User: The target is an acyl carrier protein from Aeromonas, with this sequence: MMNNNVFFAELVNFLEQFSPIPASLTPDQDLFEHNLLQSLALVSLVVHLEQKYQVNLNEQDLHEDNFRTLLAIANLVESKTHDMSPGN

The starting binder is a nanobody, with this sequence: QVQLVEYGGGSVQAGGYLRLSCVASGSTSRILIMGWYRQAPGKERELVASITIFGRTEYADSVKGRFTISRDNAKNTVYLQMNSLKPEDTAVYYCAALAASGGPVVYWGQGTQVTVSS

Backbone model:
């Protein structure tokens, strides 16, 4: 089971490499409206999630709804760890 | 590996139009961004337009309102509709694909010449 608070903090820190993140960002806020998942950020995020959590994101996983919010990303990663051996 | 093949280049008079296409083959399930870059002689390659797997687009300021990028996911094909062409659009146009394959990877096509005469 992931600790959502730790997961969200780490994800915000990762995304800050590409754009400033509002301190008030909530887990249900639309990341696309802030242009946080365009071009290099999207590709880098997918690589990051796979490497850090030891999951494989397939074509069905790479869906806009799964990446729309911090919460959606957390749920995606958690679902993939249940489909496979636990991550690190 | 991903192979990219561009189609639709050629010569046209200023004010005309062209439609480029790029077909991706190989291990295409990991491609997250497709797009078009161009390089005029003596200049650096520059982004023209890109589209994500989610359909979100970006355009260079110099082509906004004249060029439209679109994607056919079923055919692994990206298109660039180029309207109101100007002589400064003359360049080799390259298809590019950004993939998440062990790390970020960029694949390039061989390029297609677009020539716009005044």
């Amino acid at each position: 089971m992931m600790n959502n608070n730790v997961f969200f903090a780490e994800l915000v820190n990762f995304l800050e490499q590409f754009s400033p993140i509002p301190a008030s960002l909530t887990p249900d806020q639309d990341l696309f409206e802030h242009n946080l998942l365009q071009s290099l950020a999207l590709v880098s995020l997918v690589v990051h999630l796979e490497q850090k959590y030891q999951v494989n994101l397939n074509e069905q996983d790479l869906h806009e709804d799964n990446f729309r919010t911090l919460l959606a990303i957390a749920n995606l990663v958690e679902s993939k760890t249940h489909d496979m051996s636990p991550g690190n | 590996q991903v192979q990219l093949v561009e189609y639709g280049g050629g010569s046209v008079q200023a004010g005309g139009y062209l439609r480029l296409s790029c077909v991706a083959s190989g291990s295409t399930s990991r491609i997250l961004i497709m797009g078009w870059y161009r390089q005029a002689p003596g200049k650096e390659r520059e982004l023209v337009a890109s589209i994500t797997i989610f359909g979100r687009t970006e355009y260079a300021d110099s082509v906004k309102g004249r060029f439209t990028i679109s994607r056919d996911n079923a055919k692994n094909t990206v298109y660039l509709q180029m309207n109101s062409l100007k002589p400064e659009d003359t360049a080799v146009y390259y298809c590019a694909a950004l993939a998440a394959s062990g790390g970020p990877v960029v694949y390039w096509g061989q390029g297609t010449q677009v020539t716009v005469s005044s």

Where does it sit on the target?

Reply: It covers a mostly helical surface, with hydrophobic residues such as the target's F32, L42, V43, V46 and F67 bordered by the acidic E50 and E64. All three of the nanobody's binding loops, CDR1, CDR2 and CDR3, reach this site. Residues are numbered sequentially along each chain, without an antibody numbering scheme. All structures and effects on binding described here are computed predictions, not laboratory measurements.

User: What does the binder mutation I33→V in CDR1 do?

Reply: It is predicted to be strongly beneficial, and this candidate becomes the best design so far. Isoleucine rests against the target's S39 and V43, and valine keeps both contacts with one carbon fewer. The smaller branched side chain may fit more easily against the helix, but the contacts alone do not explain so large a gain.

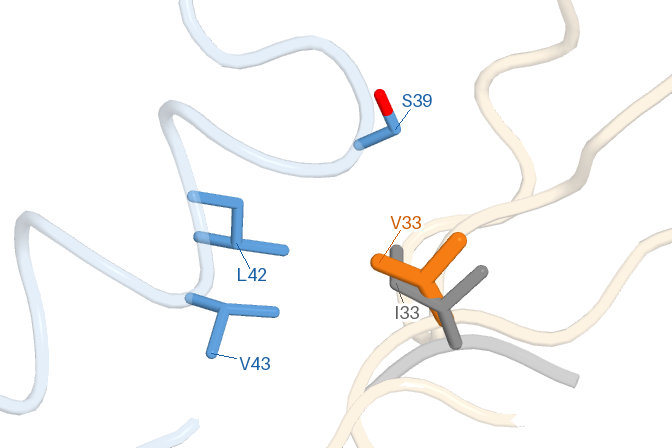
I33→V beside target S39, L42 and V43, with the old side chain in gray, the new one in orange and target residues in blue. These views use one predicted model apiece and draw its polar contacts as dashes; the text follows the consensus of the predictions, so the two can differ.

User: With V33 in place, what about L98→R in CDR3?

Reply: This candidate is predicted to bind far worse, so leucine stays. The binder's L98 lies against the target's L40 and V43, whereas with arginine the nanobody cannot be placed reliably. A long, charged side chain probably suits this hydrophobic patch poorly.

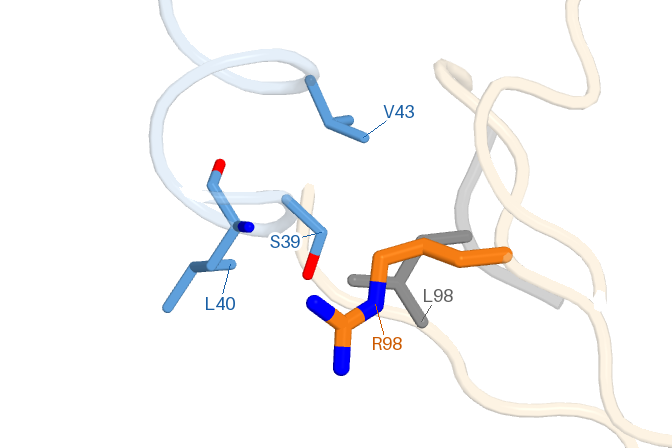
L98→R with target S39, L40 and V43.

User: And L98→I?

Reply: The mutation is predicted to be neutral and is not carried forward. Isoleucine keeps the contact with the target's V43 and gives up the one with L40. Taken with the arginine result, this suggests that aliphatic character matters more here than the exact branching.

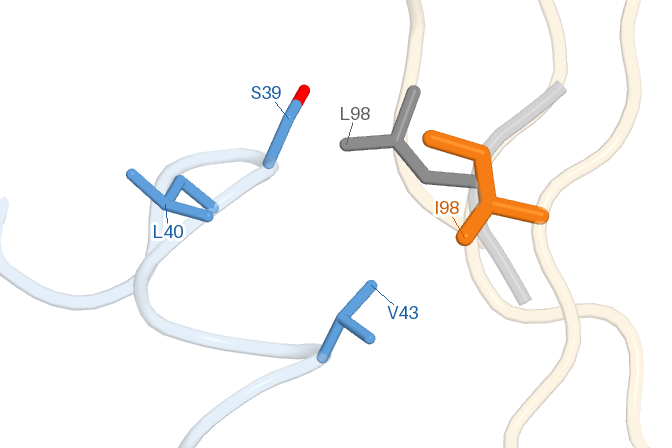
L98→I near target S39, L40 and V43.

User: How does F54→Y in CDR2 fare?

Reply: The modelled interface deteriorates sharply, and phenylalanine is retained. The binder's F54 nestles among the target's F32, L42, L62, H63, E64 and F67. Tyrosine stays in that pocket and forms a hydrogen bond to the backbone of L62, but no longer meets F67. A buried hydroxyl needs room and must shed its water, and the new bond may not repay those costs.

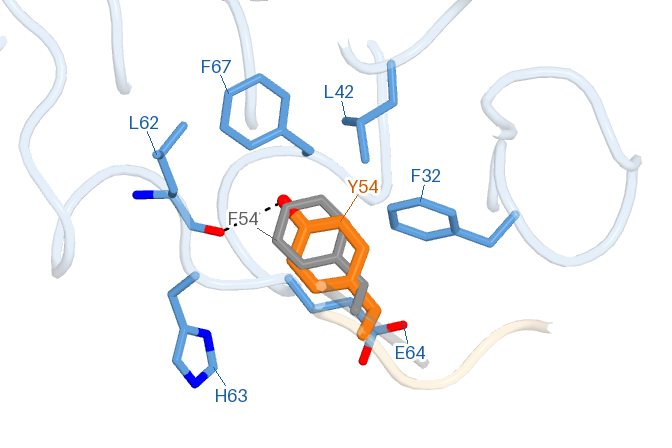
F54→Y among target F32, L42, L62, H63, E64 and F67.

User: What happens with R30→Y in CDR1?

Reply: It is predicted to weaken binding, so arginine remains. The binder's R30 forms a salt bridge with the target's E50 and a hydrogen bond to the backbone of its L57. Tyrosine instead leans on the target's N58, E59 and L62, while a hydrogen bond appears elsewhere between binder S50 and target S39. These gains apparently do not replace arginine's charge pairing and backbone bond.

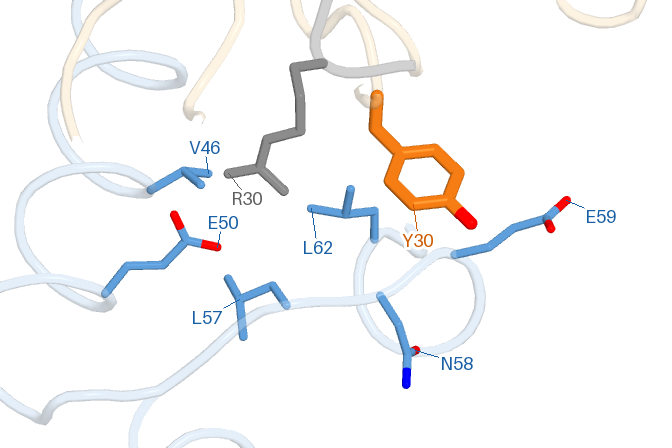
R30→Y with target V46, E50, L57, N58, E59 and L62.

User: What is the effect of T57→S in CDR2?

Reply: The candidate is predicted to bind about as well as the best design so far, which keeps threonine. The binder's T57 only grazes the target's Q38, and serine has no consistent partner. Removing a methyl group at this peripheral position seems to cost little.

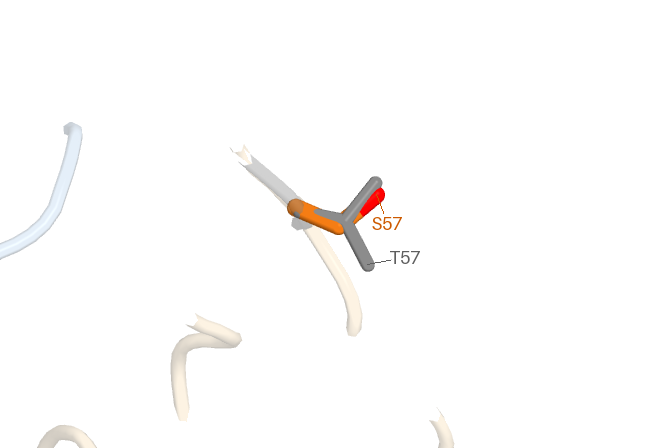
T57→S on the binder, with no target residue near enough to be drawn.

User: And T52→N, in the same loop?

Reply: The modelled interface improves, so N52 joins V33 in the best design so far. Both threonine and asparagine sit against the target's L42. The differences appear elsewhere: binder S50 gains a hydrogen bond to target S39, and binder P104 meets target S44. Asparagine may let the loops settle a little differently. The S50 bond is no guarantee of a gain, however, since it also appears with R30→Y.

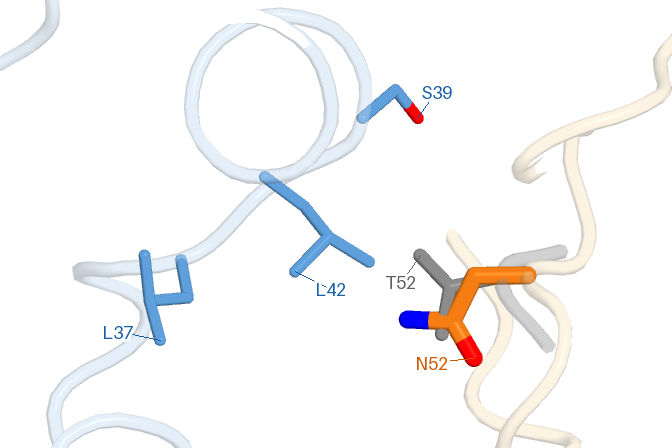
T52→N beside target L37, S39 and L42.

User: Starting from that design, what does R30→H do?

Reply: It is predicted to be strongly deleterious and is dropped. The salt bridge to the target's E50 and the hydrogen bond to its L57 backbone give way to a faint contact with L57. Binder P104 also loses target S44. Histidine is shorter than arginine and mostly uncharged, so both replacements at this position point to a need for reach and positive charge.

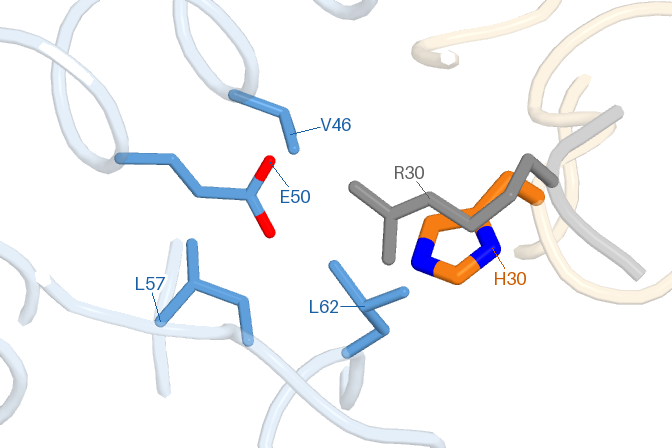
R30→H with target V46, E50, L57 and L62.

User: What about F54→S?

Reply: Binding is predicted to weaken greatly, and F54 stays. Phenylalanine fills the pocket lined by the target's F32, L42 and F67, while the serine candidate has no dependable placement from which to read contacts. A small polar side chain would presumably leave that hydrophobic space empty.

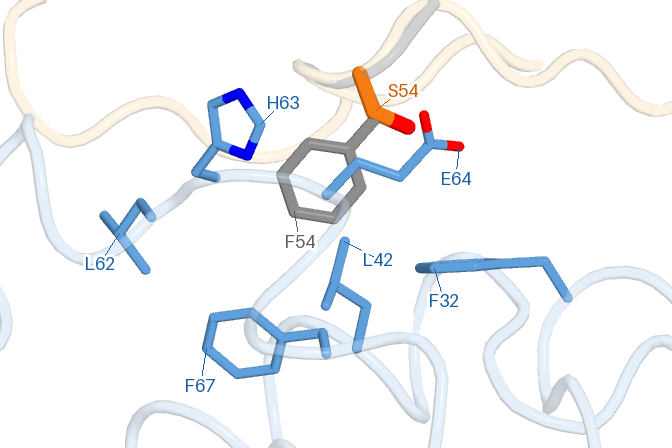
F54→S laid onto the earlier design's pose, with target F32, L42, L62, H63, E64 and F67.

User: How do G102→K, G103→A and V106→E in CDR3 fare together?

Reply: The combination is predicted to be beneficial, and all three enter the best design so far. The backbone of binder G102 hydrogen-bonds to target Q51, whereas K102 only brushes the target's V47 and Q51. Binder position 103 skims V47 before and after, and position 106 has no lasting contact in either form. Nearby, binder P104 gains a contact with target V43. Replacing two glycines may stiffen the loop in a useful shape, but no single mutation can be given the credit.

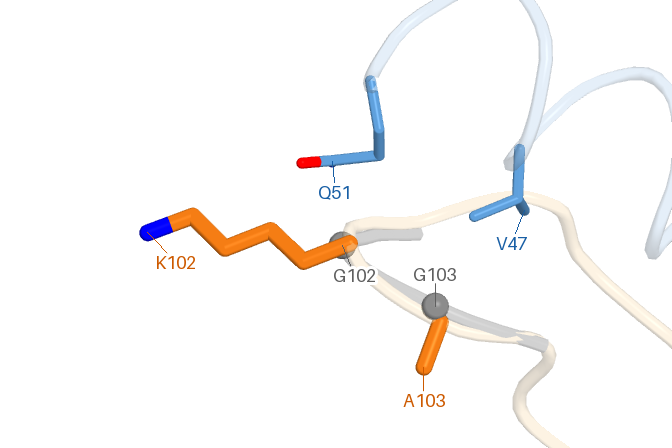
G102→K and G103→A near target V47 and Q51.

User: With those carried forward, what does F54→V do?

Reply: This candidate is predicted to bind much worse and is set aside. Valine still reaches the target's F32 and E64 but loses L42, L62, H63 and F67. Binder R56 also shifts, leaving the target's E64 and R68 and forming hydrogen bonds to its N35 and F32 backbone. The bond from binder S50 to target S39 disappears. Hydrophobicity alone seems insufficient without the size and flat shape of the ring.

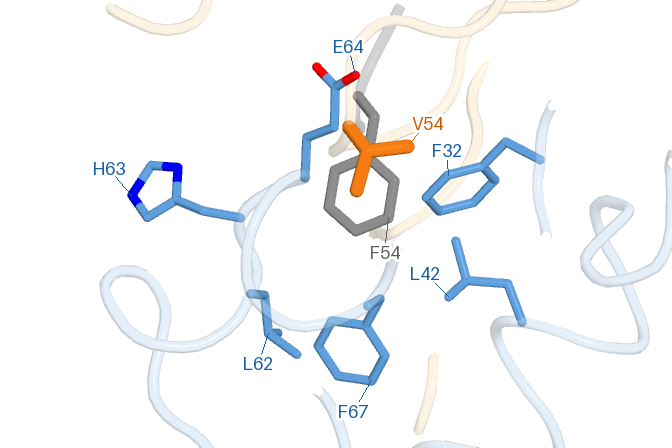
F54→V among target F32, L42, L62, H63, E64 and F67.

User: What about F54→Y and R56→E in CDR2, with L98→Y in CDR3?

Reply: Together they are predicted to be highly deleterious, and none is kept. Binder Y54 hydrogen-bonds to the target's L62 backbone and loses H63. Binder E56 still touches target F32, but lacks arginine's salt bridge to E64 and its proximity to R68. At binder position 98, tyrosine meets target L40 in place of S39 and V43.

Elsewhere, binder L32 gains target L42, binder V33 gains target V43, and binder P104 loses target S44. Since F54→Y alone is very unfavorable in an earlier design, it probably contributes, but the shares of the three cannot be separated.

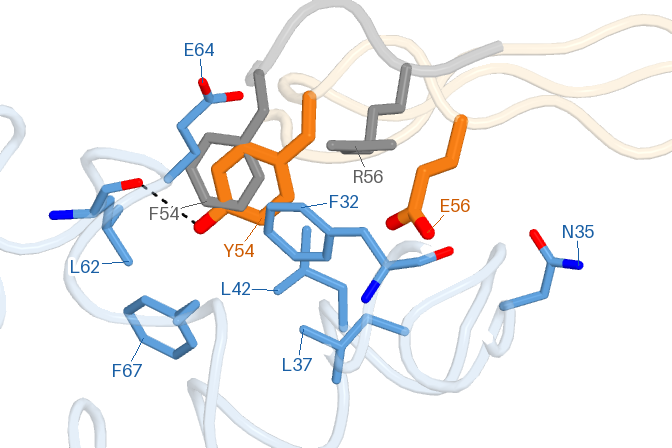
F54→Y and R56→E with target F32, N35, L37, L42, L62, E64 and F67.

User: And F54→D, R56→I and A103→G as a set?

Reply: They are predicted to weaken binding severely, leaving the best design so far unchanged. Beforehand, binder F54 fills its pocket, R56 pairs with target E64, and A103 lightly meets target V47. Afterwards, no trustworthy arrangement of the complex emerges. Aspartate in a largely hydrophobic pocket beside a glutamate is a plausible cause, though losing arginine's charge or loosening CDR3 could also matter.

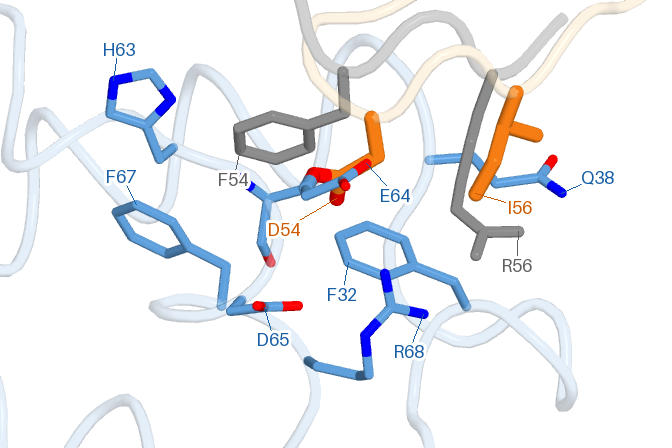
F54→D and R56→I with target F32, Q38, H63, E64, D65, F67 and R68.

User: What comes of S50→H and I53→Y in CDR2, plus A99→L in CDR3?

Reply: The modelled interface deteriorates greatly, so all three are discarded. Histidine, like serine, hydrogen-bonds to the target's S39. Tyrosine makes fuller contact with target L62 than isoleucine does, and leucine, like alanine, only just reaches target V43. These contacts do not explain the loss. Each mutation adds bulk, so crowding is possible, but none is isolated.

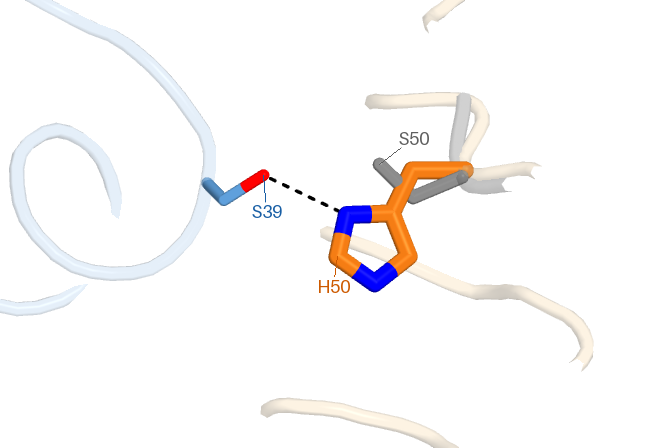
S50→H beside target S39.

User: How does F54→R turn out?

Reply: Arginine here is predicted to be strongly deleterious, and phenylalanine remains. In place of a ring seated against the target's F32, L42, L62 and F67, there is no well-defined binding geometry. Although target E64 offers a nearby negative charge, the pocket appears to favor a nonpolar ring over a flexible, charged chain.

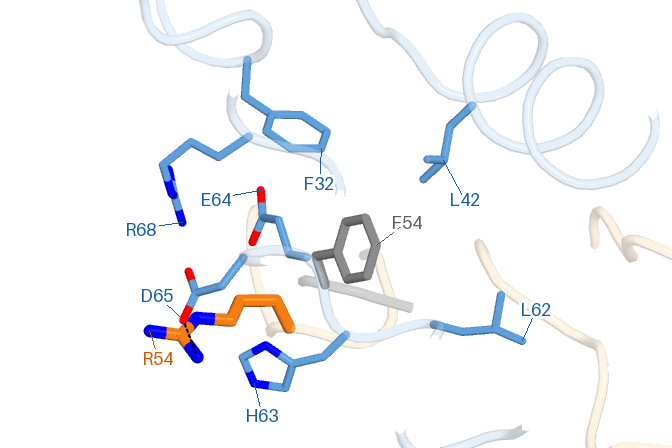
F54→R with target F32, L42, L62, H63, E64, D65 and R68.

User: What does R56→T do on its own?

Reply: The candidate is predicted to bind worse and is not adopted. Binder R56 lies along the target's F32 and forms a salt bridge with E64, although it also sits near the target's positive R68. Threonine makes no persistent contact. Arginine's favorable interactions seem to outweigh any repulsion from R68.

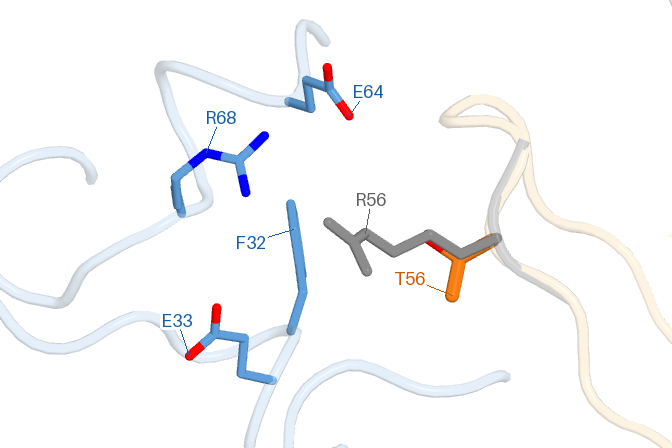
R56→T near target F32, E33, E64 and R68.

User: And R56→D?

Reply: It is predicted to weaken binding, so R56 stays. Aspartate keeps the contact with target F32 and removes the like-charge encounter with R68, but loses the salt bridge to E64. Threonine and aspartate both lack that bridge and both fare worse, which suggests that it is an important part of arginine's contribution.

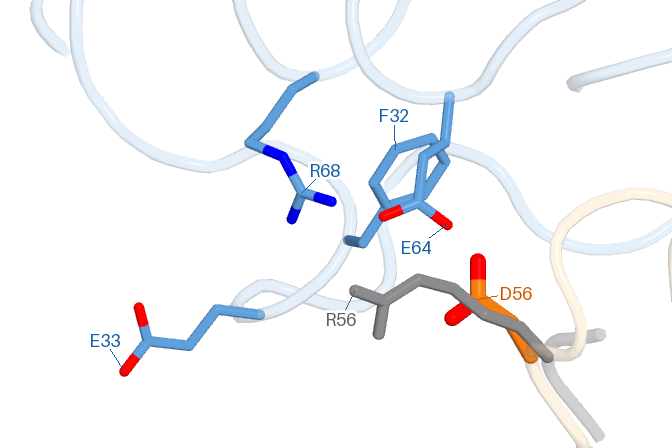
R56→D with target F32, E33, E64 and R68.

User: Which design is the best overall?

Reply: It is the one carrying I33→V, T52→N, G102→K, G103→A and V106→E. It is predicted to bind far better than the starting nanobody, and its interface is modelled with confidence.

Its sequence is: QVQLVEYGGGSVQAGGYLRLSCVASGSTSRILVMGWYRQAPGKERELVASINIFGRTEYADSVKGRFTISRDNAKNTVYLQMNSLKPEDTAVYYCAALAASKAPVEYWGQGTQVTVSS

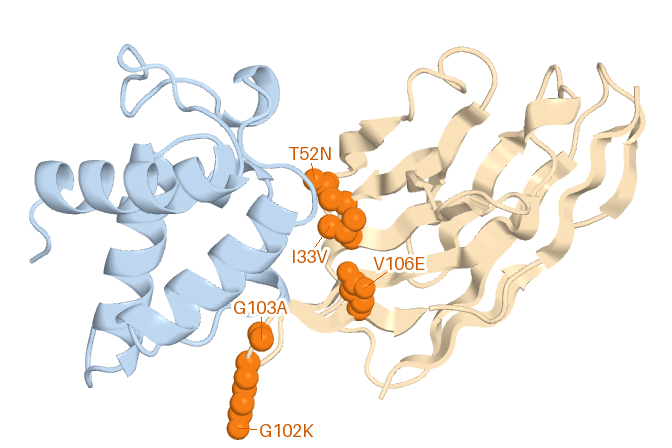
The whole final complex, with the target in pale blue, the binder in pale orange and side chains that differ from the start as orange spheres.

User: What does this target want from a binder?

Reply: The predictions favor phenylalanine at binder position 54, filling the pocket around the target's F32, L42, L62 and F67. They also favor long, positive side chains at binder positions 30 and 56, where arginines pair with target E50 and E64 respectively.

Along the target's S39 to V46 stretch, the modelled interface rests on the binder's nonpolar L32, V33, L98, A100 and P104, with hydrogen bonds from binder S50 and E58 to target S39. On the binder, valine is preferred to isoleucine at 33 and asparagine to threonine at 52, while leucine and isoleucine serve about equally at 98. Its K102, A103 and E106 are supported only as a group.

The predictions argue against shrinking the binder's F54 or giving it a hydroxyl or a charge, removing the positive charge at 30 or 56, placing arginine at 98, and enlarging 50, 53 and 99 together. They favor keeping the aromatic anchor and the salt bridges intact while making modest changes around them.